Biochemist: The target is a BLUF domain-containing protein from Sphingobium, possibly just one domain of it: MIRKPMVYALLYVSQSNLDGPGGLGAVKDMVAAARLRNASLGVTGALIFAESHFVQVLEGSREAVDELMRSIERDARHRDVRIVREGAVAARRFSGWSLAYAGPPALLGTLLLPDREQDGEWADRLIATMIRFAAAA

The starting binder is a nanobody: QVQLQESGGGLVQAGGSLRLSCKASGIILSRYLTTWYRQAPGKERELVALIYNEAFIRTVDSVKGRFTISRDNVQNTVYLEMNNLKPEDTAVYYCNAWNQRTGEEYWGQGTQVTVSS

A model of the two together, with the target as the first chain:
């Protein structure tokens, strides 16, 4: 073995159940708890809340990401969780875990539409967007 | 041919100000996420500020309150106004334009900013 432990990364998109009044407040409460939990698990990444959708990248040990995903998949604040990409990456791309964007989906355009799954580069562009937003958040 | 041309760098005393410009040809900057990066000798390139539109502008904490990013759509130019400059701000500053819908990415050649103490 010539490398130490690989970083496991996972990108998912889901439909929000928080797209009504009070949704941003609920997201802020969730983010406060998630920041502590993800730090304790050694998980980095970013979350986007675009009103009708969530997008999240998680990076960490396979065990930590798997544990988080079991909890995420049971969470009633969203539905229709779809894993878009997962696997080993050479290095972490996020310095911590943060809410990278909360607001209208204008900057994400058609990237979050459920029937937009034909372009393998789509996931790459979404991750690149999240990296930029998180770096300045 | 697409070009991003940075200008406005130079040598300045600590506490001074500079305005960097990134003028684009061959693309329309308002269709791109425009980012200023900087790289000091021996360090990794780091993001400093970004602009997508007037409602989405971000700067990193180390320069917040001192640096302002803006865009002039008529001149097709993005600016970085740098005030109260510190020796730690010494770096080559790069303009980057990135289209999140197409994946197109362009870099300028960089402009040197040197802040003497």
């Amino acid at each position: 073995m010539i490398r130490k432990p690989m970083v496991y990364a996972l990108l998912y998109v889901s439909q929000s159940n928080l797209d009504g009044p009070g949704g941003l407040g609920a997201v802020k409460d969730m983010v406060a708890a998630a920041r502590l939990r993800n730090a304790s698990l050694g998980v980095t990444g970013a979350l986007i809340f675009a009103e009708s959708h969530f997008v999240q990248v998680l990076e960490g040990s396979r065990e930590a990401v798997d544990e988080l995903m079991r909890s995420i998949e049971r969470d009633a604040r969203h539905r229709d969780v779809r894993i878009v990409r997962e696997g080993a990456v050479a290095a972490r791309r996020f310095s911590g875990w943060s809410l990278a964007y909360a607001g209208p989906p204008a900057l994400l355009g058609t990237l979050l539409l459920p029937d937009r799954e034909q372009d393998g580069e789509w996931a790459d562009r979404l991750i690149a967007t999240m990296i930029r937003f998180a770096a300045a958040a | 041919q697409v070009q991003l041309q940075e200008s406005g760098g130079g040598l300045v005393q600590a506490g001074g100000s500079l305005r960097l410009s990134c003028k684009a040809s061959g693309i329309i900057l308002s269709r791109y996420l425009t980012t200023w990066y900087r790289q000091a000798p021996g360090k990794e390139r780091e993001l400093v500020a970004l602009i997508y539109n007037e409602a989405f502008i971000r700067t990193v904490d180390s320069v917040k309150g001192r640096f302002t990013i803006s865009r002039d759509n008529v001149q097709n130019t993005v600016y970085l106004e740098m005030n109260n400059l510190k020796p730690e701000d010494t770096a080559v500053y790069y303009c980057n334009a990135w289209n999140q819908r197409t994946g197109e990415e362009y870099w300028g050649q960089g402009t040197q900013v040197t802040v003497s103490s």

Where does it sit?

Structural biologist: All structures and binding outcomes here come from computer prediction, not measurement. Numbering is sequential along each chain, not an antibody scheme. The site includes a target helix carrying R125, A128, T129, R132, F133 and A136, and a stretch around target Y101 and L107. The binder's CDR2 covers Y101, L107 and F133, while CDR3 lies along R125 to R132. Each mutant is compared with the parent, the best design so far.

Biochemist: What does R101→D in the binder's CDR3 do?

Structural biologist: Predicted binding is greatly improved. The arginine only made a backbone hydrogen bond to target R125. Aspartate keeps that, adds another to R116, packs against G109 and T110, and hydrogen bonds to both the backbone and side chain of T110. Binder W98 loses touch with target T129, but a short, negative acceptor seems to suit this loop with arginines nearby. This becomes the parent.

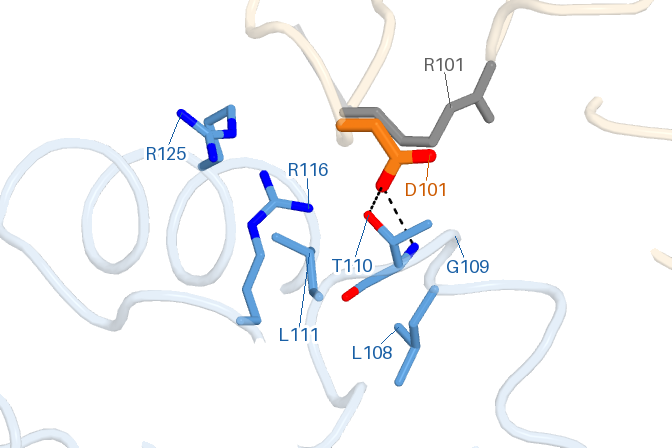
R101→D near target G109, T110, R116 and R125, with the old side chain gray, the new one orange and target residues blue. Each close-up shows one of several predicted models, with close polar atoms joined by dashes; only those that persist from model to model count as bonds in the text.

Biochemist: How about L33→V, L50→N and R58→Y together?

Structural biologist: They are predicted to be very harmful. Binder L33 in CDR1 and L50 in CDR2 both rested on target R132, and R58 bonded to the backbone of target A100 and F133. The mutant has no reliable placement, and I can't separate the three effects.

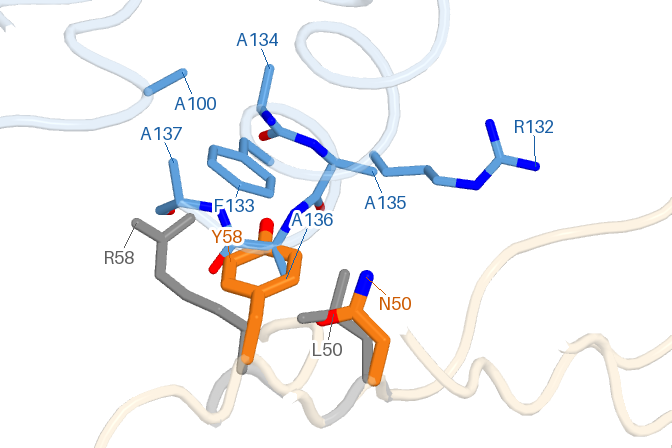
R58→Y and L50→N, overlaid on the parent's pose, near target A100, R132, F133 and A136.

Biochemist: And D101→Y in the binder?

Structural biologist: Predicted binding falls sharply, and the pose becomes uncertain. A bulky, neutral ring probably cannot reproduce aspartate's close hydrogen bonding with target T110. Aspartate stays.

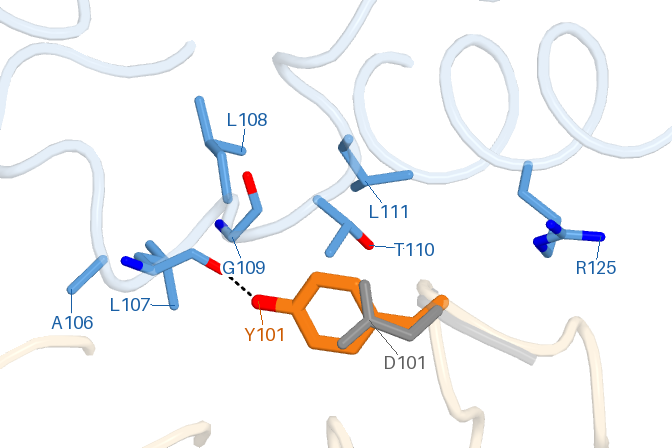
D101→Y beside target G109, T110 and R125.

Biochemist: What about R58→L, Q100→I and T102→E?

Structural biologist: Together they greatly reduce predicted binding, leaving no convincing complex. Binder Q100 had bonded to the backbone of target L107 and packed against L108 and L111, while T102 only grazed R125. Leucine and isoleucine cannot make the side-chain hydrogen bonds of R58 and Q100, but no single change can be blamed.

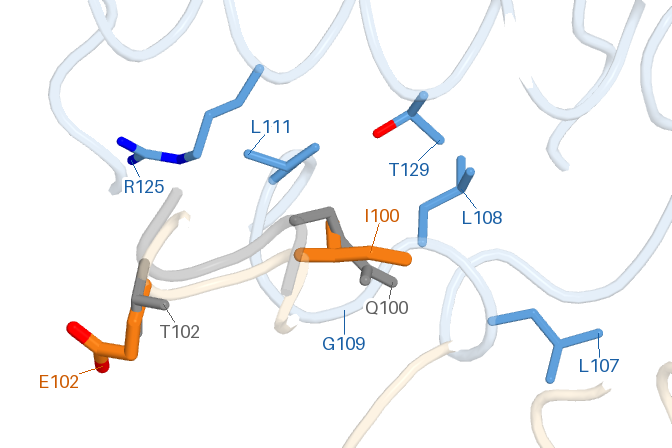
Q100→I and T102→E near target L107, L108, L111 and R125.

Biochemist: Y52→I and T59→F in CDR2, with W98→Q in CDR3?

Structural biologist: This set is predicted to be strongly harmful. Binder I52 keeps target L107 and adds F133, and position 59 still just brushes A136. But W98 lay across target R125, A128 and R132, whereas glutamine scarcely reaches R132, and binder L33, L47 and Q100 each lose some packing. Losing the ring may matter, though it isn't isolated here.

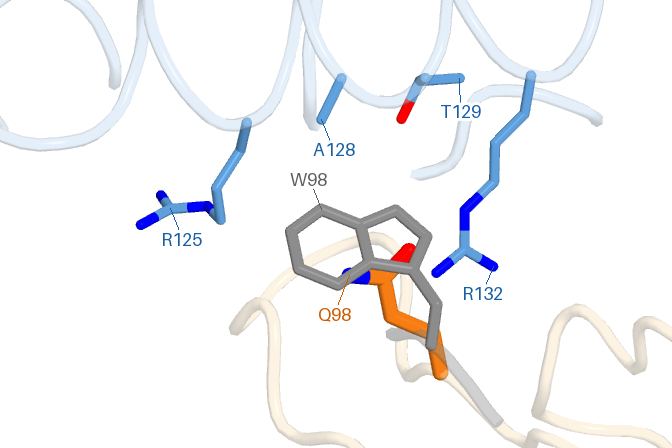
W98→Q against target R125, A128, T129 and R132.

Biochemist: What happens with G103→F in CDR3?

Structural biologist: Predicted binding is much reduced, with no dependable pose. The glycine hardly met target R125, so lost contacts don't explain it. Perhaps the loop needs glycine's flexibility or has no room for a ring.

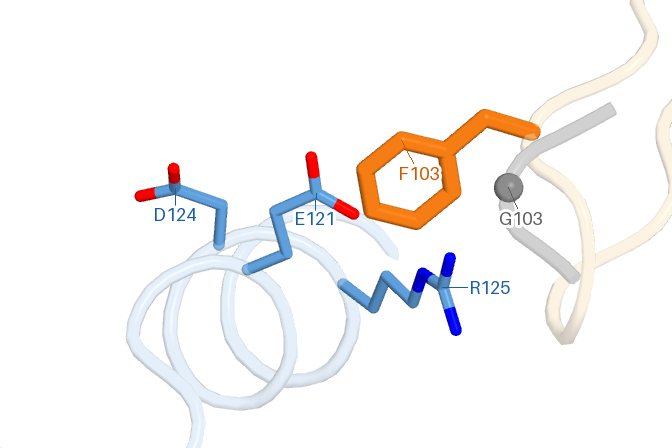
G103→F near target E121, D124 and R125.

Biochemist: And R58→P?

Structural biologist: It is predicted to do great harm. The arginine bonded to the target backbone and packed against A136 and A137. The binder now sits differently, with proline only skimming target P104. Proline lacks that reach and may also distort the binder's strand.

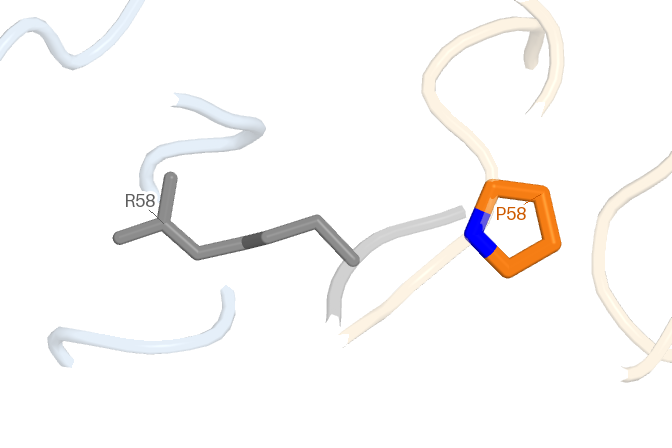
R58→P, with the parent laid onto the new pose and no target residue close enough to draw.

Biochemist: What does N96→Y do at the base of CDR3?

Structural biologist: It cuts predicted binding heavily, and the binder finds no clear position. The asparagine made only marginal contact with target R132, but tyrosine might crowd the space that arginine occupies.

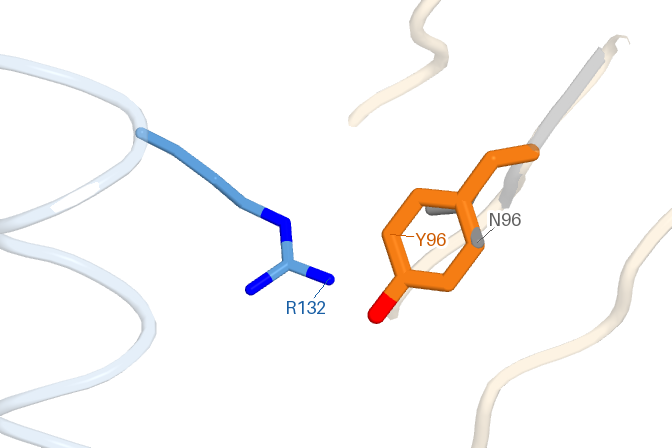
N96→Y, overlaid on the parent's pose, beside target R132.

Biochemist: Take N53→H, F56→L and E105→V.

Structural biologist: The combination is predicted to be very harmful, and its docking is unresolved. Binder N53 was at the fringe of target L107, but F56 covered Y101, L107 and F133, and E105 formed a salt bridge with R132. Removing either the ring or the charge could be costly.

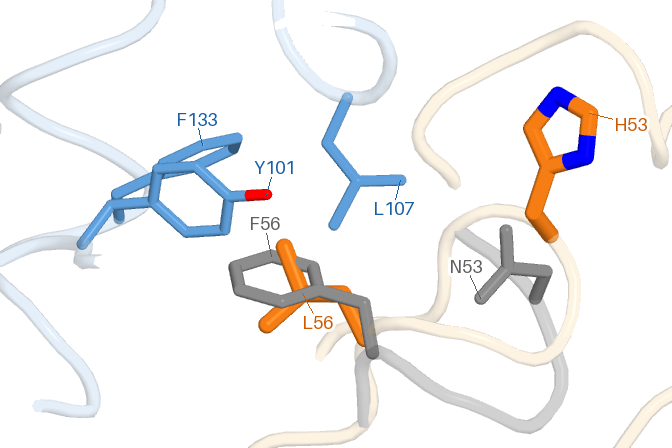
F56→L and N53→H, overlaid on the parent's pose, near target Y101, L107 and F133.

Biochemist: How does D101→Q fare?

Structural biologist: Predicted binding is far weaker, with no trustworthy pose. Glutamine can hydrogen bond, but it is longer than aspartate and uncharged. Polarity alone seems insufficient beside target T110.

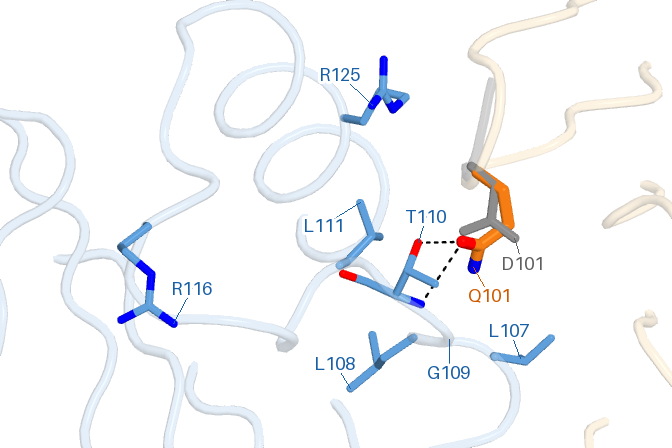
D101→Q near target G109, T110, R116 and R125.

Biochemist: And W98→Y?

Structural biologist: That is predicted to be helpful. Tyrosine gives up packing on target R125 but keeps A128 and R132. Meanwhile binder N96 gains a hydrogen bond to target R132, and Q100 one to T129. The smaller ring may let its neighbours settle closer to the helix. This is the new parent.

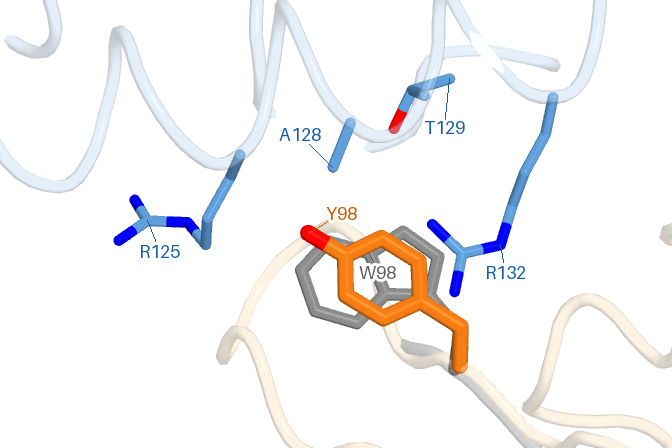
W98→Y against target R125, A128, T129 and R132.

Biochemist: What about L33→E, Y52→S and T59→V?

Structural biologist: Predicted binding drops steeply, and no pose stands out. Binder L33 lay against target R132 and F133, Y52 against L107, and T59 at the edge of A136. Putting a charge and a small polar group on that largely greasy surface is a plausible cause, though their shares are unknown.

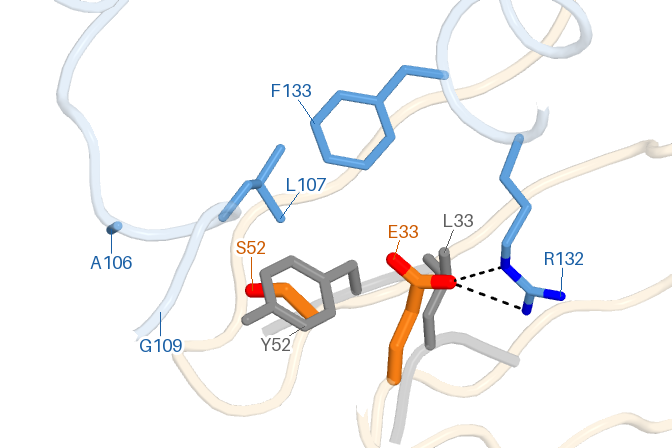
L33→E and Y52→S near target L107, R132 and F133.

Biochemist: Y52→I on its own?

Structural biologist: It is predicted to be highly harmful, leaving the placement in doubt. Tyrosine packed against target L107, and isoleucine is hydrophobic enough to do so too, so the contacts offer no clear explanation.

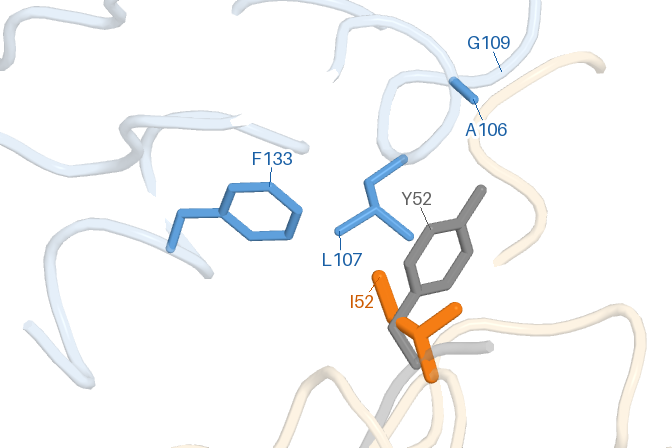
Y52→I, overlaid on the parent's pose, near target L107 and F133.

Biochemist: D101→N with G103→F and E105→S?

Structural biologist: Predicted binding is greatly reduced, without a credible complex. The mutant loses the binder's negative charges beside target T110 and R132. However, G103→F was already damaging alone in the predictions, so this doesn't show whether asparagine could serve at 101.

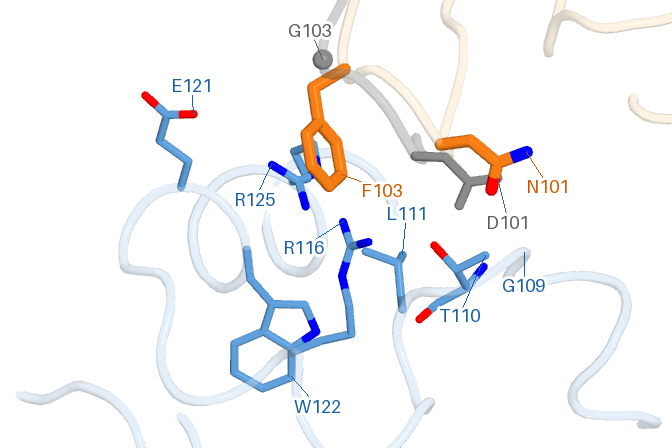
D101→N and G103→F, overlaid on the parent's pose, near target T110, R116 and R125.

Biochemist: What do Y52→V, F56→Y and Q100→M give?

Structural biologist: Predicted binding is improved. Binder V52 keeps target L107 and adds F133, while Y56 keeps Y101 and F133 and adds L107, which F56 no longer touched in the parent. M100 retains the packing against target L108, L111 and T129 and the backbone bond to R125, but gives up glutamine's other hydrogen bonds. Binder R58 also loses its bonds to the target backbone. Better hydrophobic fit may outweigh those losses, though no one change can take the credit. All three are carried forward.

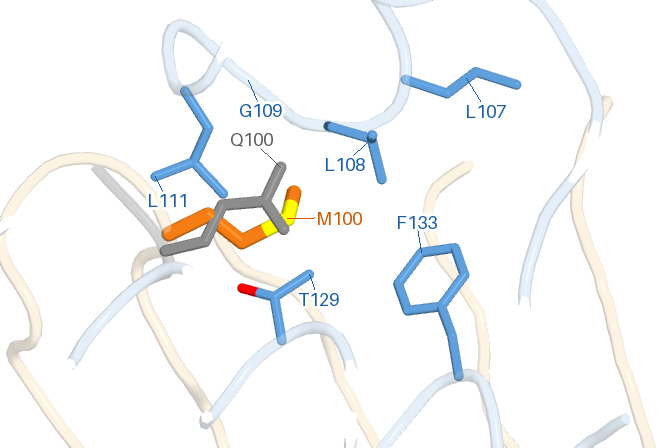
Q100→M among target L107, L108, L111 and T129.

Biochemist: And M100→T from there?

Structural biologist: The change is predicted to be very harmful. Threonine still meets target L111 and T129, but loses L108 and the backbone bond to R125. Binder D101 also loses its bond to the backbone of target T110. A short, branched side chain probably cannot span what glutamine and methionine both could.

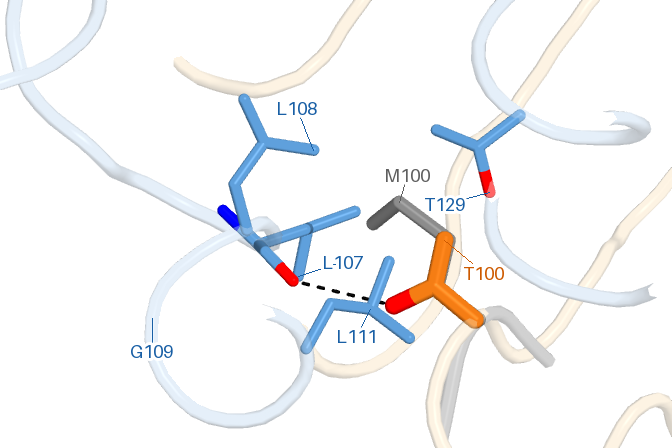
M100→T near target L108, L111 and T129.

Biochemist: What about T102→E alone?

Structural biologist: Predicted binding is much reduced. Like threonine, glutamate only grazes target R125, forming no salt bridge. Binder Y98 gains a bond to the backbone of R125 and L33 loses contact with target F133, but these shifts hardly account for so large a drop.

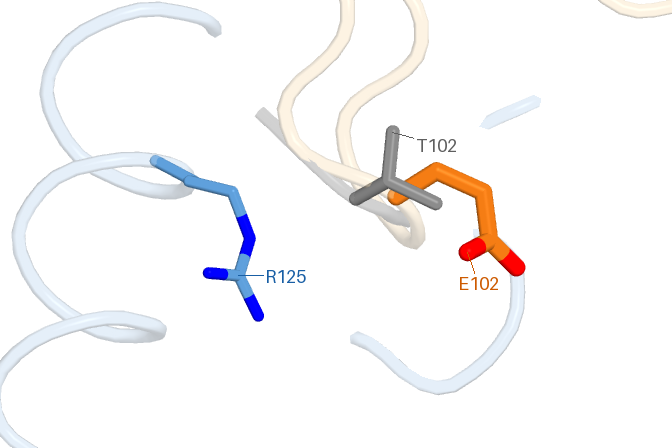
T102→E beside target R125.

Biochemist: And Y98→Q?

Structural biologist: It is predicted to be severely harmful, and the pose is no longer secure. Tyrosine covered target A128 and R132, as tryptophan had. A flat ring probably supports the arginine in a way glutamine cannot.

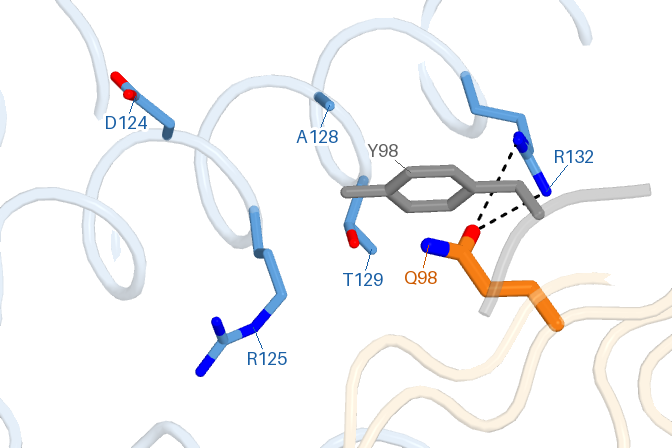
Y98→Q near target A128, T129 and R132.

Biochemist: Which design comes out best overall?

Structural biologist: The one carrying Y52→V, F56→Y, W98→Y, Q100→M and R101→D. Its modelled interface is confident, and its predicted binding is far better than the starting design's: QVQLQESGGGLVQAGGSLRLSCKASGIILSRYLTTWYRQAPGKERELVALIVNEAYIRTVDSVKGRFTISRDNVQNTVYLEMNNLKPEDTAVYYCNAYNMDTGEEYWGQGTQVTVSS

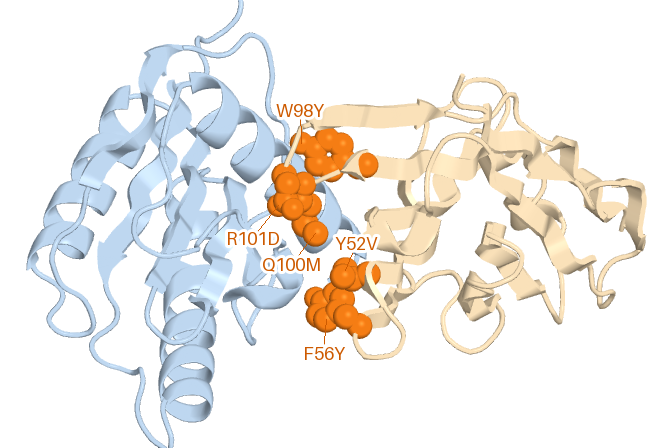
The final complex, with the target pale blue, the binder pale orange and side chains that differ from the start as orange spheres.

Biochemist: So what does this target want from a binder?

Structural biologist: The predictions favor aspartate at binder 101, hydrogen bonding to target T110, and a long, unbranched side chain at 100 reaching L108, L111 and T129. They favor an aromatic ring at 98, tyrosine over tryptophan, against target A128 and R132. That arginine is also surrounded by binder L33, L47 and L50, a hydrogen bond from N96 and a salt bridge from E105. The target's Y101, L107 and F133 patch suits hydrophobic cover from binder V52 and Y56, a pair seen only alongside M100.

They argue against tyrosine or glutamine at binder 101, threonine at 100, glutamine at 98, proline at 58 and isoleucine at 52. Even positions with little contact are sensitive, so avoid bulky rings at 96 and 103 and glutamate at 102.